Side-chain changes in a minibinder for a lipocalin-like protein

The target is a lipocalin-like protein from Flavobacteriaceae.

Target sequence: MKNSLFFLVLLLITTSCTKSEMEDATLLIGIWERTSSTEISSSVDRLVFKSDYSGIKINTINHKSGEVISNASSFKWNLSDESVVLSSEDNSPFATYVLDSEEELKLSSIDEMPYIKVSDTVLNY

Starting binder: DLELILEALKQIVQFYDSDSIEPARKIAEEAGDKDGATIRFDLDGKKVTVEIKQNENSVQARFRFDN

Here is the predicted structure of the unmutated complex.
């Protein structure tokens, strides 16, 4: 009797906790971009969120003078209560974004242009 | 890291609207595990220079046409 009740309670807790987190993580997984342009350069910032909680940050600047600079780095991510924390491979956090209801990622403390989702899949990563 | 080098170079290829990833793959293999590398090659009849700096978790690639 006690073993059956314990098993039932465990199932309820597991189901309730994982469902909401899975929906938020599914929305985040994909490719997100932010673009900007000036008279002398253009840039694309890309965040790739993978289902294994890894990711790639890519920043590319195309200078009108003919030079292109691209930076790529790997990260790990954690999603909690609509906050996305990006960490380096040594688990040091370096950025926090808020995933809002309109498919935008914004830095929580600075009014910058948001990232927009451009793909639900990460096939090329 | 070969995978990160490839990702940085893919973005550069997209800016030049190029169909070919093969030069990017060869550049990544030539750079290998070196902290820094400078590779020169021909792209559509023009000489280009790619400078790569890397560490364990990140890559910077700088691409330009030579004068």
């Amino acid at each position: 009797m006690k073993n059956s009740l314990f098993f039932l309670v465990l199932l309820l807790i597991t189901t309730s906790c994982t469902k909401s987190e899975m929906e938020d993580a599914t929305l985040l997984i994909g490719i997100w971009e932010r673009t900007s342009s000036t008279e002398i350069s253009s840039s694309v910032d890309r965040l790739v969120f993978k289902s294994d909680y890894s990711g790639i940050k890519i920043n590319t600047i195309n200078h009108k003078s003919g030079e292109v600079i691209s930076n790529a780095s790997s990260f790990k991510w954690n999603l909690s209560d609509e906050s996305v924390v990006l960490s380096s491979e040594d688990n040091s956090p370096f950025a926090t974004y808020v995933l809002d209801s309109e498919e935008e990622l914004k830095l929580s403390s600075i009014d910058e242009m948001p990232y927009i989702k451009v793909s639900d899949t990460v096939l090329n990563y | 890291d070969l995978e990160l080098i490839l990702e940085a170079l893919k973005q550069i290829v997209q800016f030049y609207d190029s169909d070919s990833i093969e030069p990017a793959r060869k550049i990544a293999e030539e750079a290998g595990d070196k902290d820094g590398a400078t590779i020169r090659f021909d792209l559509d009849g023009k000489k280009v220079t790619v400078e790569i700096k890397q560490n364990e978790n990140s890559v910077q690639a700088r691409f330009r046409f030579d004068n």

All structures and shifts in binding described here are computational predictions, not experimental observations.

1. Changing binder Ala61 to Val and Arg62 to Lys leaves the prediction about level with the starting design, which remains the reference. Both lie in the binder's third strand, which pairs with a target strand. Val61 keeps the backbone hydrogen bond to target Ser70. Lys62 still rests on target Ile69 but lacks arginine's salt bridge to Glu67, suggesting that this bridge is dispensable.

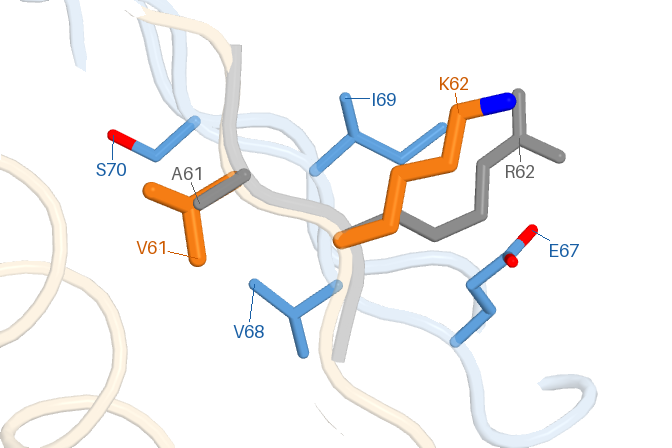
Arg62 to Lys and Ala61 to Val beside target Glu67, Ile69 and Ser70, with old side chains gray, new ones orange and target residues blue. These views use one predicted model apiece and draw its polar contacts as dashes; the discussion ignores those that don't recur across predictions.

2. With Leu4 to Tyr, Ile12 to Phe and Ala61 to Gln, the variant is expected to be a much weaker binder. In the first helix, Tyr4 trades contact with target Ala72 and Ser73 for a hydrogen bond to Ser74. Phe12 keeps target Val68 but loses Ser70, while Gln61 preserves the strand pairing. The larger side chains may fit poorly against the target strand.

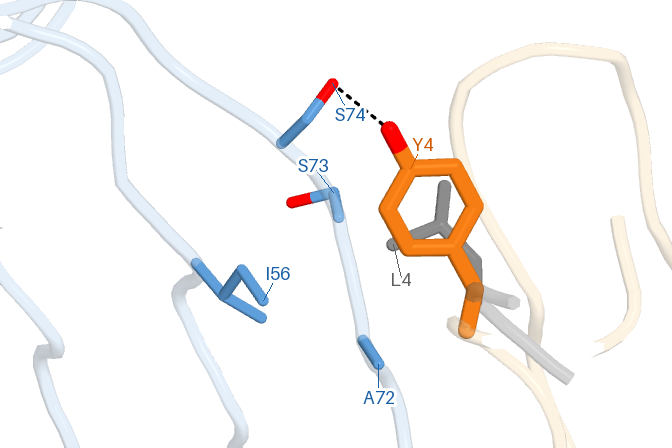
Leu4 to Tyr near target Ala72, Ser73 and Ser74.

3. Ile12 to Ala, Asn57 to Tyr and Ala61 to Val together rank about even with the reference and are not kept. Ala12 still reaches target Val68, though not Ser70. Loop residue Tyr57 retains the backbone bond to target Ser74 and contact with Glu89, and Val61 stays paired. Backbone bonding can survive quite different side chains.

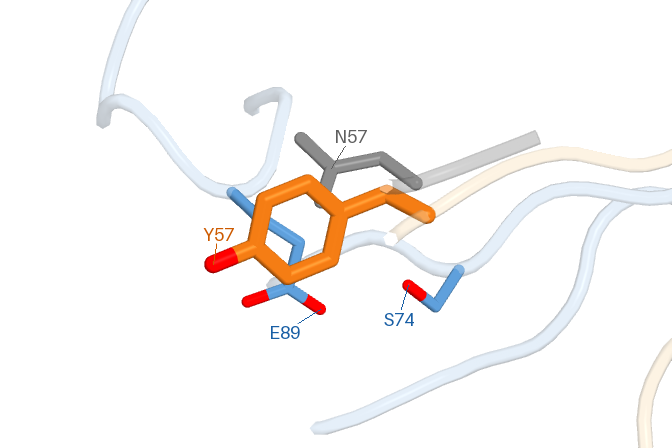
Asn57 to Tyr beside target Ser74 and Glu89.

4. The variant with Phe15 to His and Val59 to Phe comes out behind in the prediction. On the helix, His15 gains a hydrogen bond to target Asn62 but gives up nonpolar contact with Val68. On the strand, Phe59 keeps its backbone bond to target Ala72. Either the lost contact or the added bulk could be responsible.

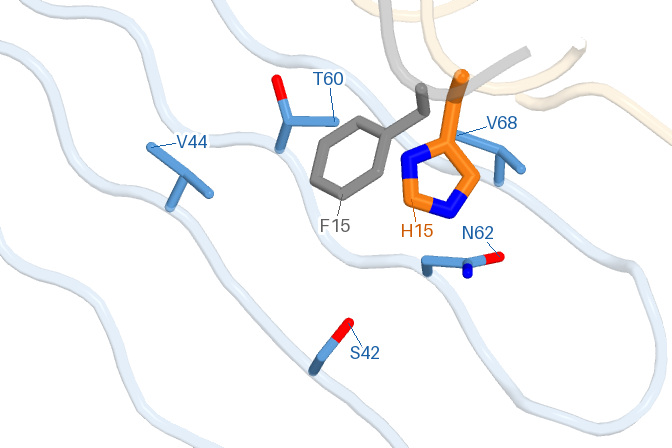
Phe15 to His near target Val44, Thr60, Asn62 and Val68.

5. Gln11 to Met and Gln14 to Arg, both in the helix, give what is expected to be a stronger binder, and it becomes the reference. Gln11 hydrogen-bonds to target Arg46 and touches Ile58, whereas Met11 spreads across Val44, Arg46, Ile58 and Thr60. A flexible nonpolar chain plausibly suits this carbon-rich patch. Arg14 adds a salt bridge to target Glu33, despite approaching the like charge of Arg46. Either change may contribute.

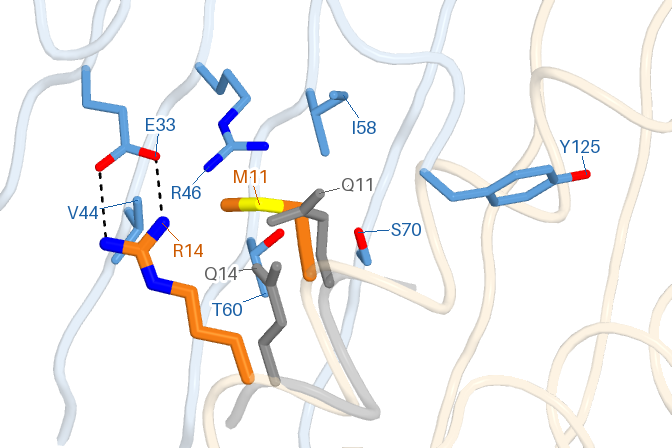
Gln11 to Met and Gln14 to Arg among target Glu33, Val44, Arg46, Ile58 and Thr60.

6. Glu7 to Asn, Ala8 to Arg and Arg14 to Leu make a variant that ranks lower. The binder shifts position, position 7 leaves target Ile58, and the bridge to Glu33 disappears. Arg8 only grazes target Ala72 and lacks alanine's hydrogen bond to Ser70. A long side chain may be hard to accommodate where the helix lies so close to the target.

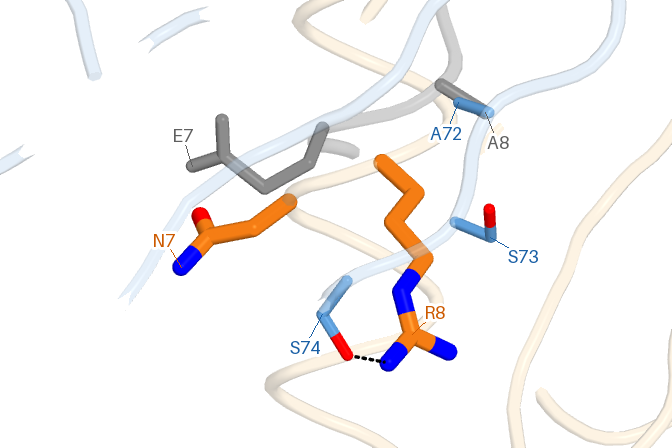
Ala8 to Arg and Glu7 to Asn near target Ala72, Ser73 and Ser74, with the old binder overlaid on the new pose.

7. The combination of Glu7 to Asp, Asp17 to Ser, Lys34 to Glu and Arg62 to Lys comes out ahead in the prediction and is the new reference. The shorter Asp7 lies against target Ile56 and Tyr125 instead of Ile58. Lys62 again drops the bridge to target Glu67, and loop positions 17 and 34 make no lasting target contact before or after. The contacts do not readily explain the gain.

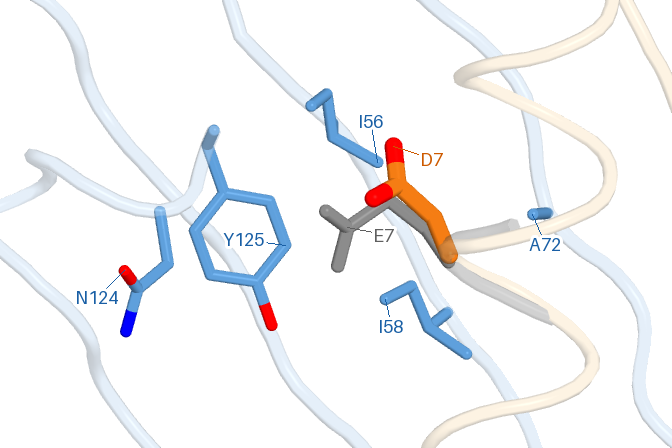
Glu7 to Asp near target Ile56, Ile58 and Tyr125.

8. Asp7 to Glu, Met11 to Gln, Asn57 to Gly and Lys62 to Arg together rank far lower. Glu7 returns to target Ile58, Gln11 loses methionine's contacts with target Val44 and Arg46, and Gly57 has no side chain to meet target Glu89. Restoring the bridge from Arg62 to target Glu67 does not compensate. The result is consistent with a benefit from Met11, without isolating it.

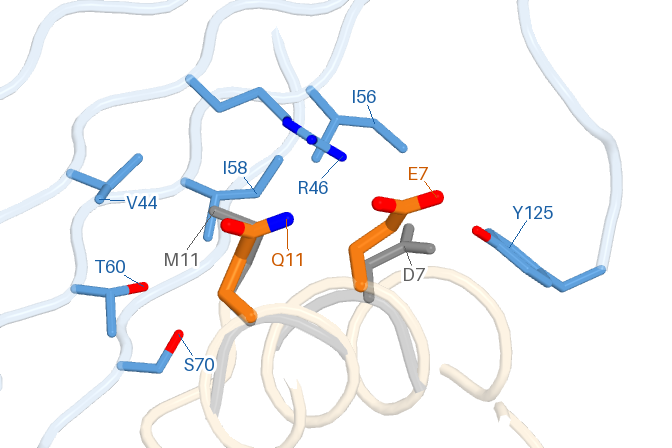
Met11 to Gln and Asp7 to Glu near target Val44, Arg46, Ile56, Ile58 and Tyr125.

9. Changing Phe15 to Trp and Tyr16 to Val is expected to make a far weaker binder. In the reference, Phe15 covers target Val44, Thr60 and Asn62, and Tyr16 leans on target Val68. The variant cannot be placed reliably on the target, so its contacts are unknown and any explanation is tentative.

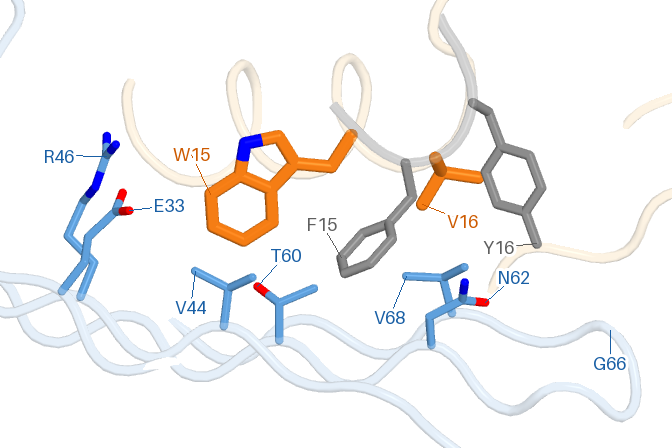
Phe15 to Trp and Tyr16 to Val near target Val44, Thr60, Asn62 and Val68, with the variant overlaid on the earlier pose.

10. A variant carrying Phe15 to Leu, Tyr16 to Asn, Asn57 to Tyr and Phe63 to Gly falls behind in the prediction. Leu15 reaches only target Thr60, and Asn16 scarcely meets Val68. Tyr57 and Gly63 keep their backbone bonds, and binder Phe65 adds one to target Gly66. Thinner helix contact, or glycine's tendency to destabilize strands, may outweigh that addition.

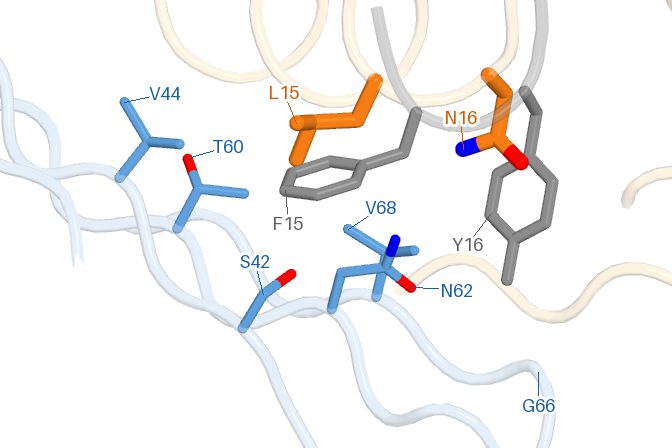
Phe15 to Leu and Tyr16 to Asn near target Val44, Thr60, Asn62 and Val68.

11. With Phe15 to His, Tyr16 to Pro and Lys62 to Arg, the design ranks much lower. Neither His15 nor Pro16 holds a target contact, and binder Arg14 loses its bridge to target Glu33. Arg62 touches target Glu67 without forming a salt bridge. Proline, which cannot donate a backbone hydrogen bond, may disturb this end of the helix.

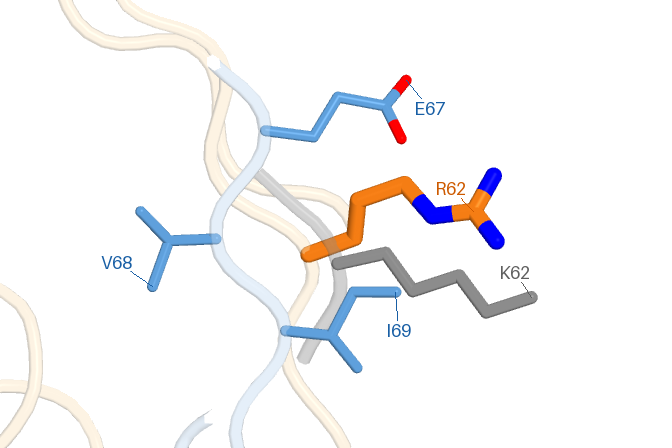
Lys62 to Arg beside target Glu67, Val68 and Ile69.

12. Phe15 to Arg, Val59 to Ala and Lys62 to Ile yield a variant that ranks higher and takes over as the reference. Ile62, whose branched side chain favors strands, lies against target Glu67 as well as Ile69, and binder Arg64 gains a salt bridge to Glu67. Ala59 keeps its backbone bond to target Ala72. On the helix, Arg15 touches only target Asn62 and the bridge to Glu33 is lost, so the gain may come from the strand.

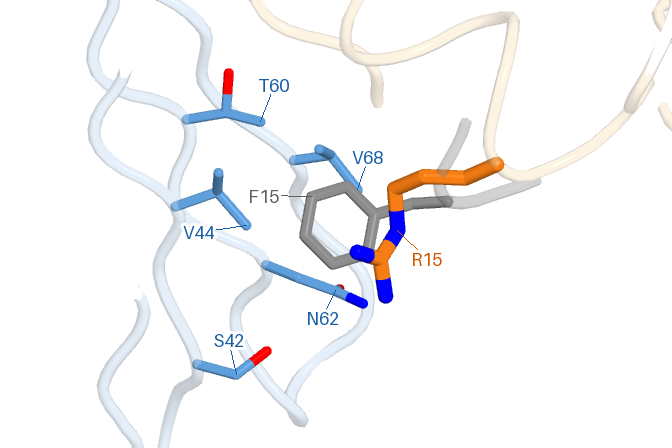
Phe15 to Arg near target Val44, Thr60, Asn62 and Val68.

13. Asp7 to Asn, Ser58 to Lys, Ala61 to Glu and Ile62 to Met leave the variant far behind in the prediction. These positions meet target Tyr125, Ser73, Ser70 and Ile69 in the reference, but no dependable arrangement emerges for the variant. A long polar side chain at 61 may be unwelcome, as Gln61 also accompanies a large drop.

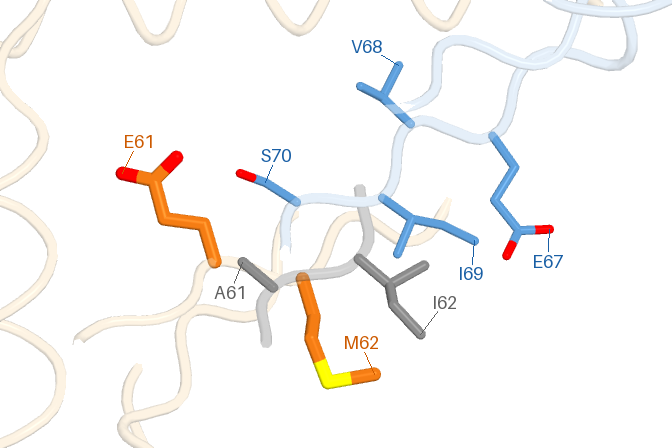
Ala61 to Glu and Ile62 to Met near target Glu67, Ile69 and Ser70, with the variant overlaid on the earlier pose.

14. The pair Ala8 to Gln and Ala59 to Ser is expected to give a much weaker binder. Gln8 hydrogen-bonds to both backbone and side chain of target Ser70, and Ser59 stays paired with target Ala72. However, binder Arg15 leaves target Asn62 and binder Gln60 leaves target Ile69. The new hydrogen bonding may not repay the cost of crowding polar groups into the interface.

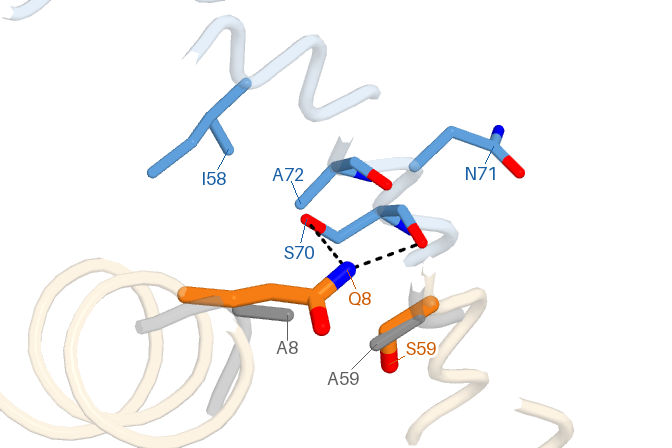
Ala8 to Gln and Ala59 to Ser near target Ile58, Ser70 and Ala72.

15. Arg15 to Phe with Phe65 to Pro makes no clear difference to the prediction, and the reference stands. Phe15 covers target Val44, Thr60, Asn62 and Val68, and the bridge to Glu33 returns. Pro65 meets target Gly66, which Phe65 only brushes. Unless the two changes offset each other, phenylalanine and arginine serve about equally at 15.

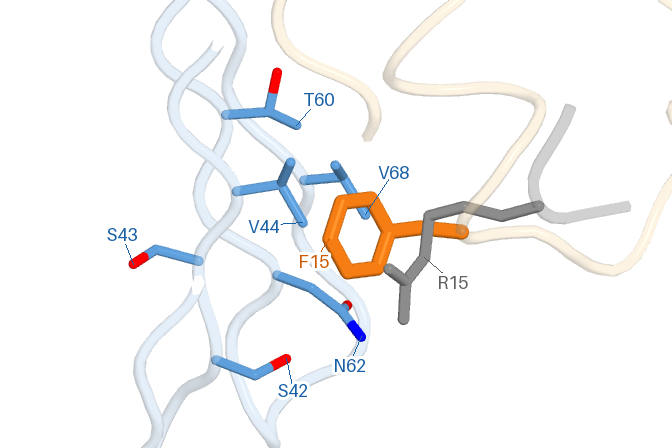
Arg15 to Phe near target Val44, Thr60, Asn62 and Val68.

16. After Arg15 to Asn, Ala59 to Tyr and Phe65 to Tyr, the variant ranks far lower. The short Asn15 hardly reaches target Asn62, and Tyr65 stays peripheral. Tyr59 keeps the backbone bond to target Ala72, but like Phe59 it accompanies a decline, hinting that a ring fits poorly there.

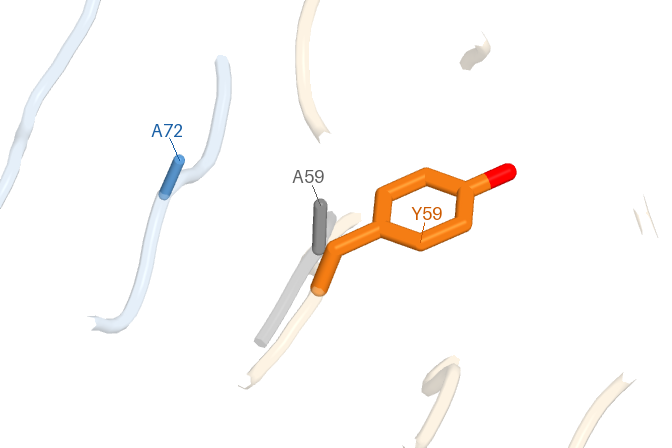
Ala59 to Tyr beside target Ala72.

17. Leu4 to Ala, Asp7 to Asn, Tyr16 to Ile and Ile62 to Val together are expected to make a weaker binder. Asn7 and Val62 keep their partners, and position 16 remains marginal. Ala4 loses target Ala72 and Ser73, and the binder shifts, taking Ala8 off target Ser70 and Met11 off target Val44. Leucine may help hold the helix in place.

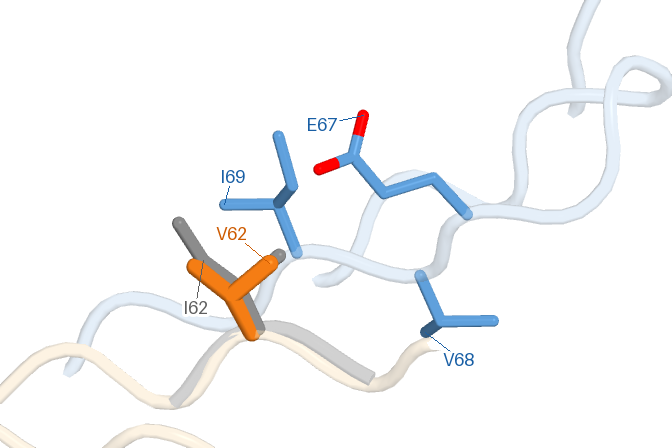
Ile62 to Val beside target Glu67, Val68 and Ile69.

18. The variant with Ala8 to Phe, Ala59 to Leu, Arg64 to Glu and Phe65 to Trp comes out far behind in the prediction. Phe8 touches target Ile58, Ser70 and Ala72 but loses the hydrogen bond to Ser70, while binder Leu4 and Met11 lose contacts, suggesting that the ring wedges the helix away. Glu64 replaces the bridge to target Glu67 with a like charge. Leu59 stays paired, and Trp65 meets target Val68.

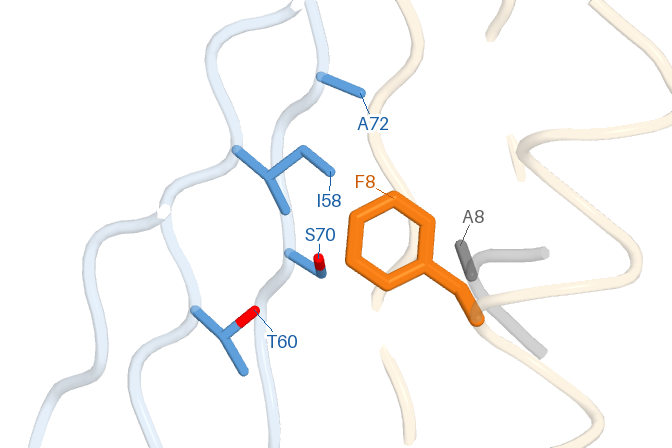
Ala8 to Phe near target Ile58, Ser70 and Ala72, with the old binder overlaid on the new pose.

The best design is variant 12, which carries Asp7, Met11, Arg14, Arg15, Ser17, Glu34, Ala59 and Ile62. It has a confidently modelled interface and is expected to be a much stronger binder than the starting design.

Final binder: DLELILDALKMIVRRYSSDSIEPARKIAEEAGDEDGATIRFDLDGKKVTVEIKQNENSAQAIFRFDN

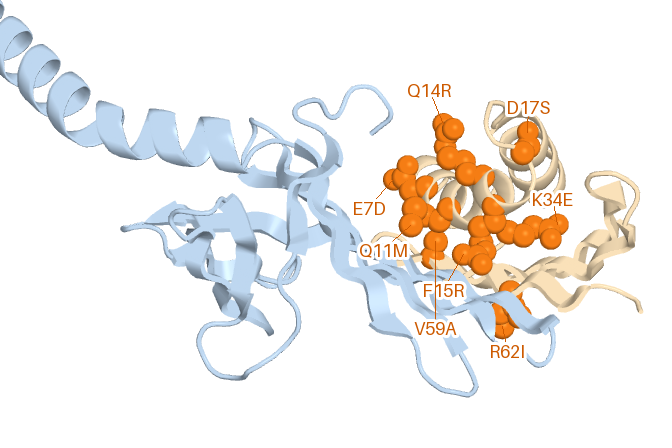
The final complex, with the target pale blue, the binder pale orange and side chains that differ from the start as orange spheres.

The predictions favor a binder strand whose positions 57, 59, 61 and 63 pair through the backbone with target Ser74, Ala72, Ser70 and Val68. Small nonpolar side chains suit 59 and 61, with Ile62 against target Ile69 and Arg64 facing target Glu67. On the helix, they favor Leu4 against target Ala72 and Ser73, Asp7 by Tyr125, a small Ala8 at Ser70, and Met11 across Val44, Arg46 and Ile58. Position 12 accepts Ile or Ala, and 15 accepts Arg or Phe.

Although changes made together leave individual effects uncertain, the predictions argue against enlarging binder position 8, replacing Leu4 or Tyr16, placing bulky or polar residues at 59, or putting long polar ones at 61. Extra hydrogen bonds appear to help little when they come at the expense of close fit.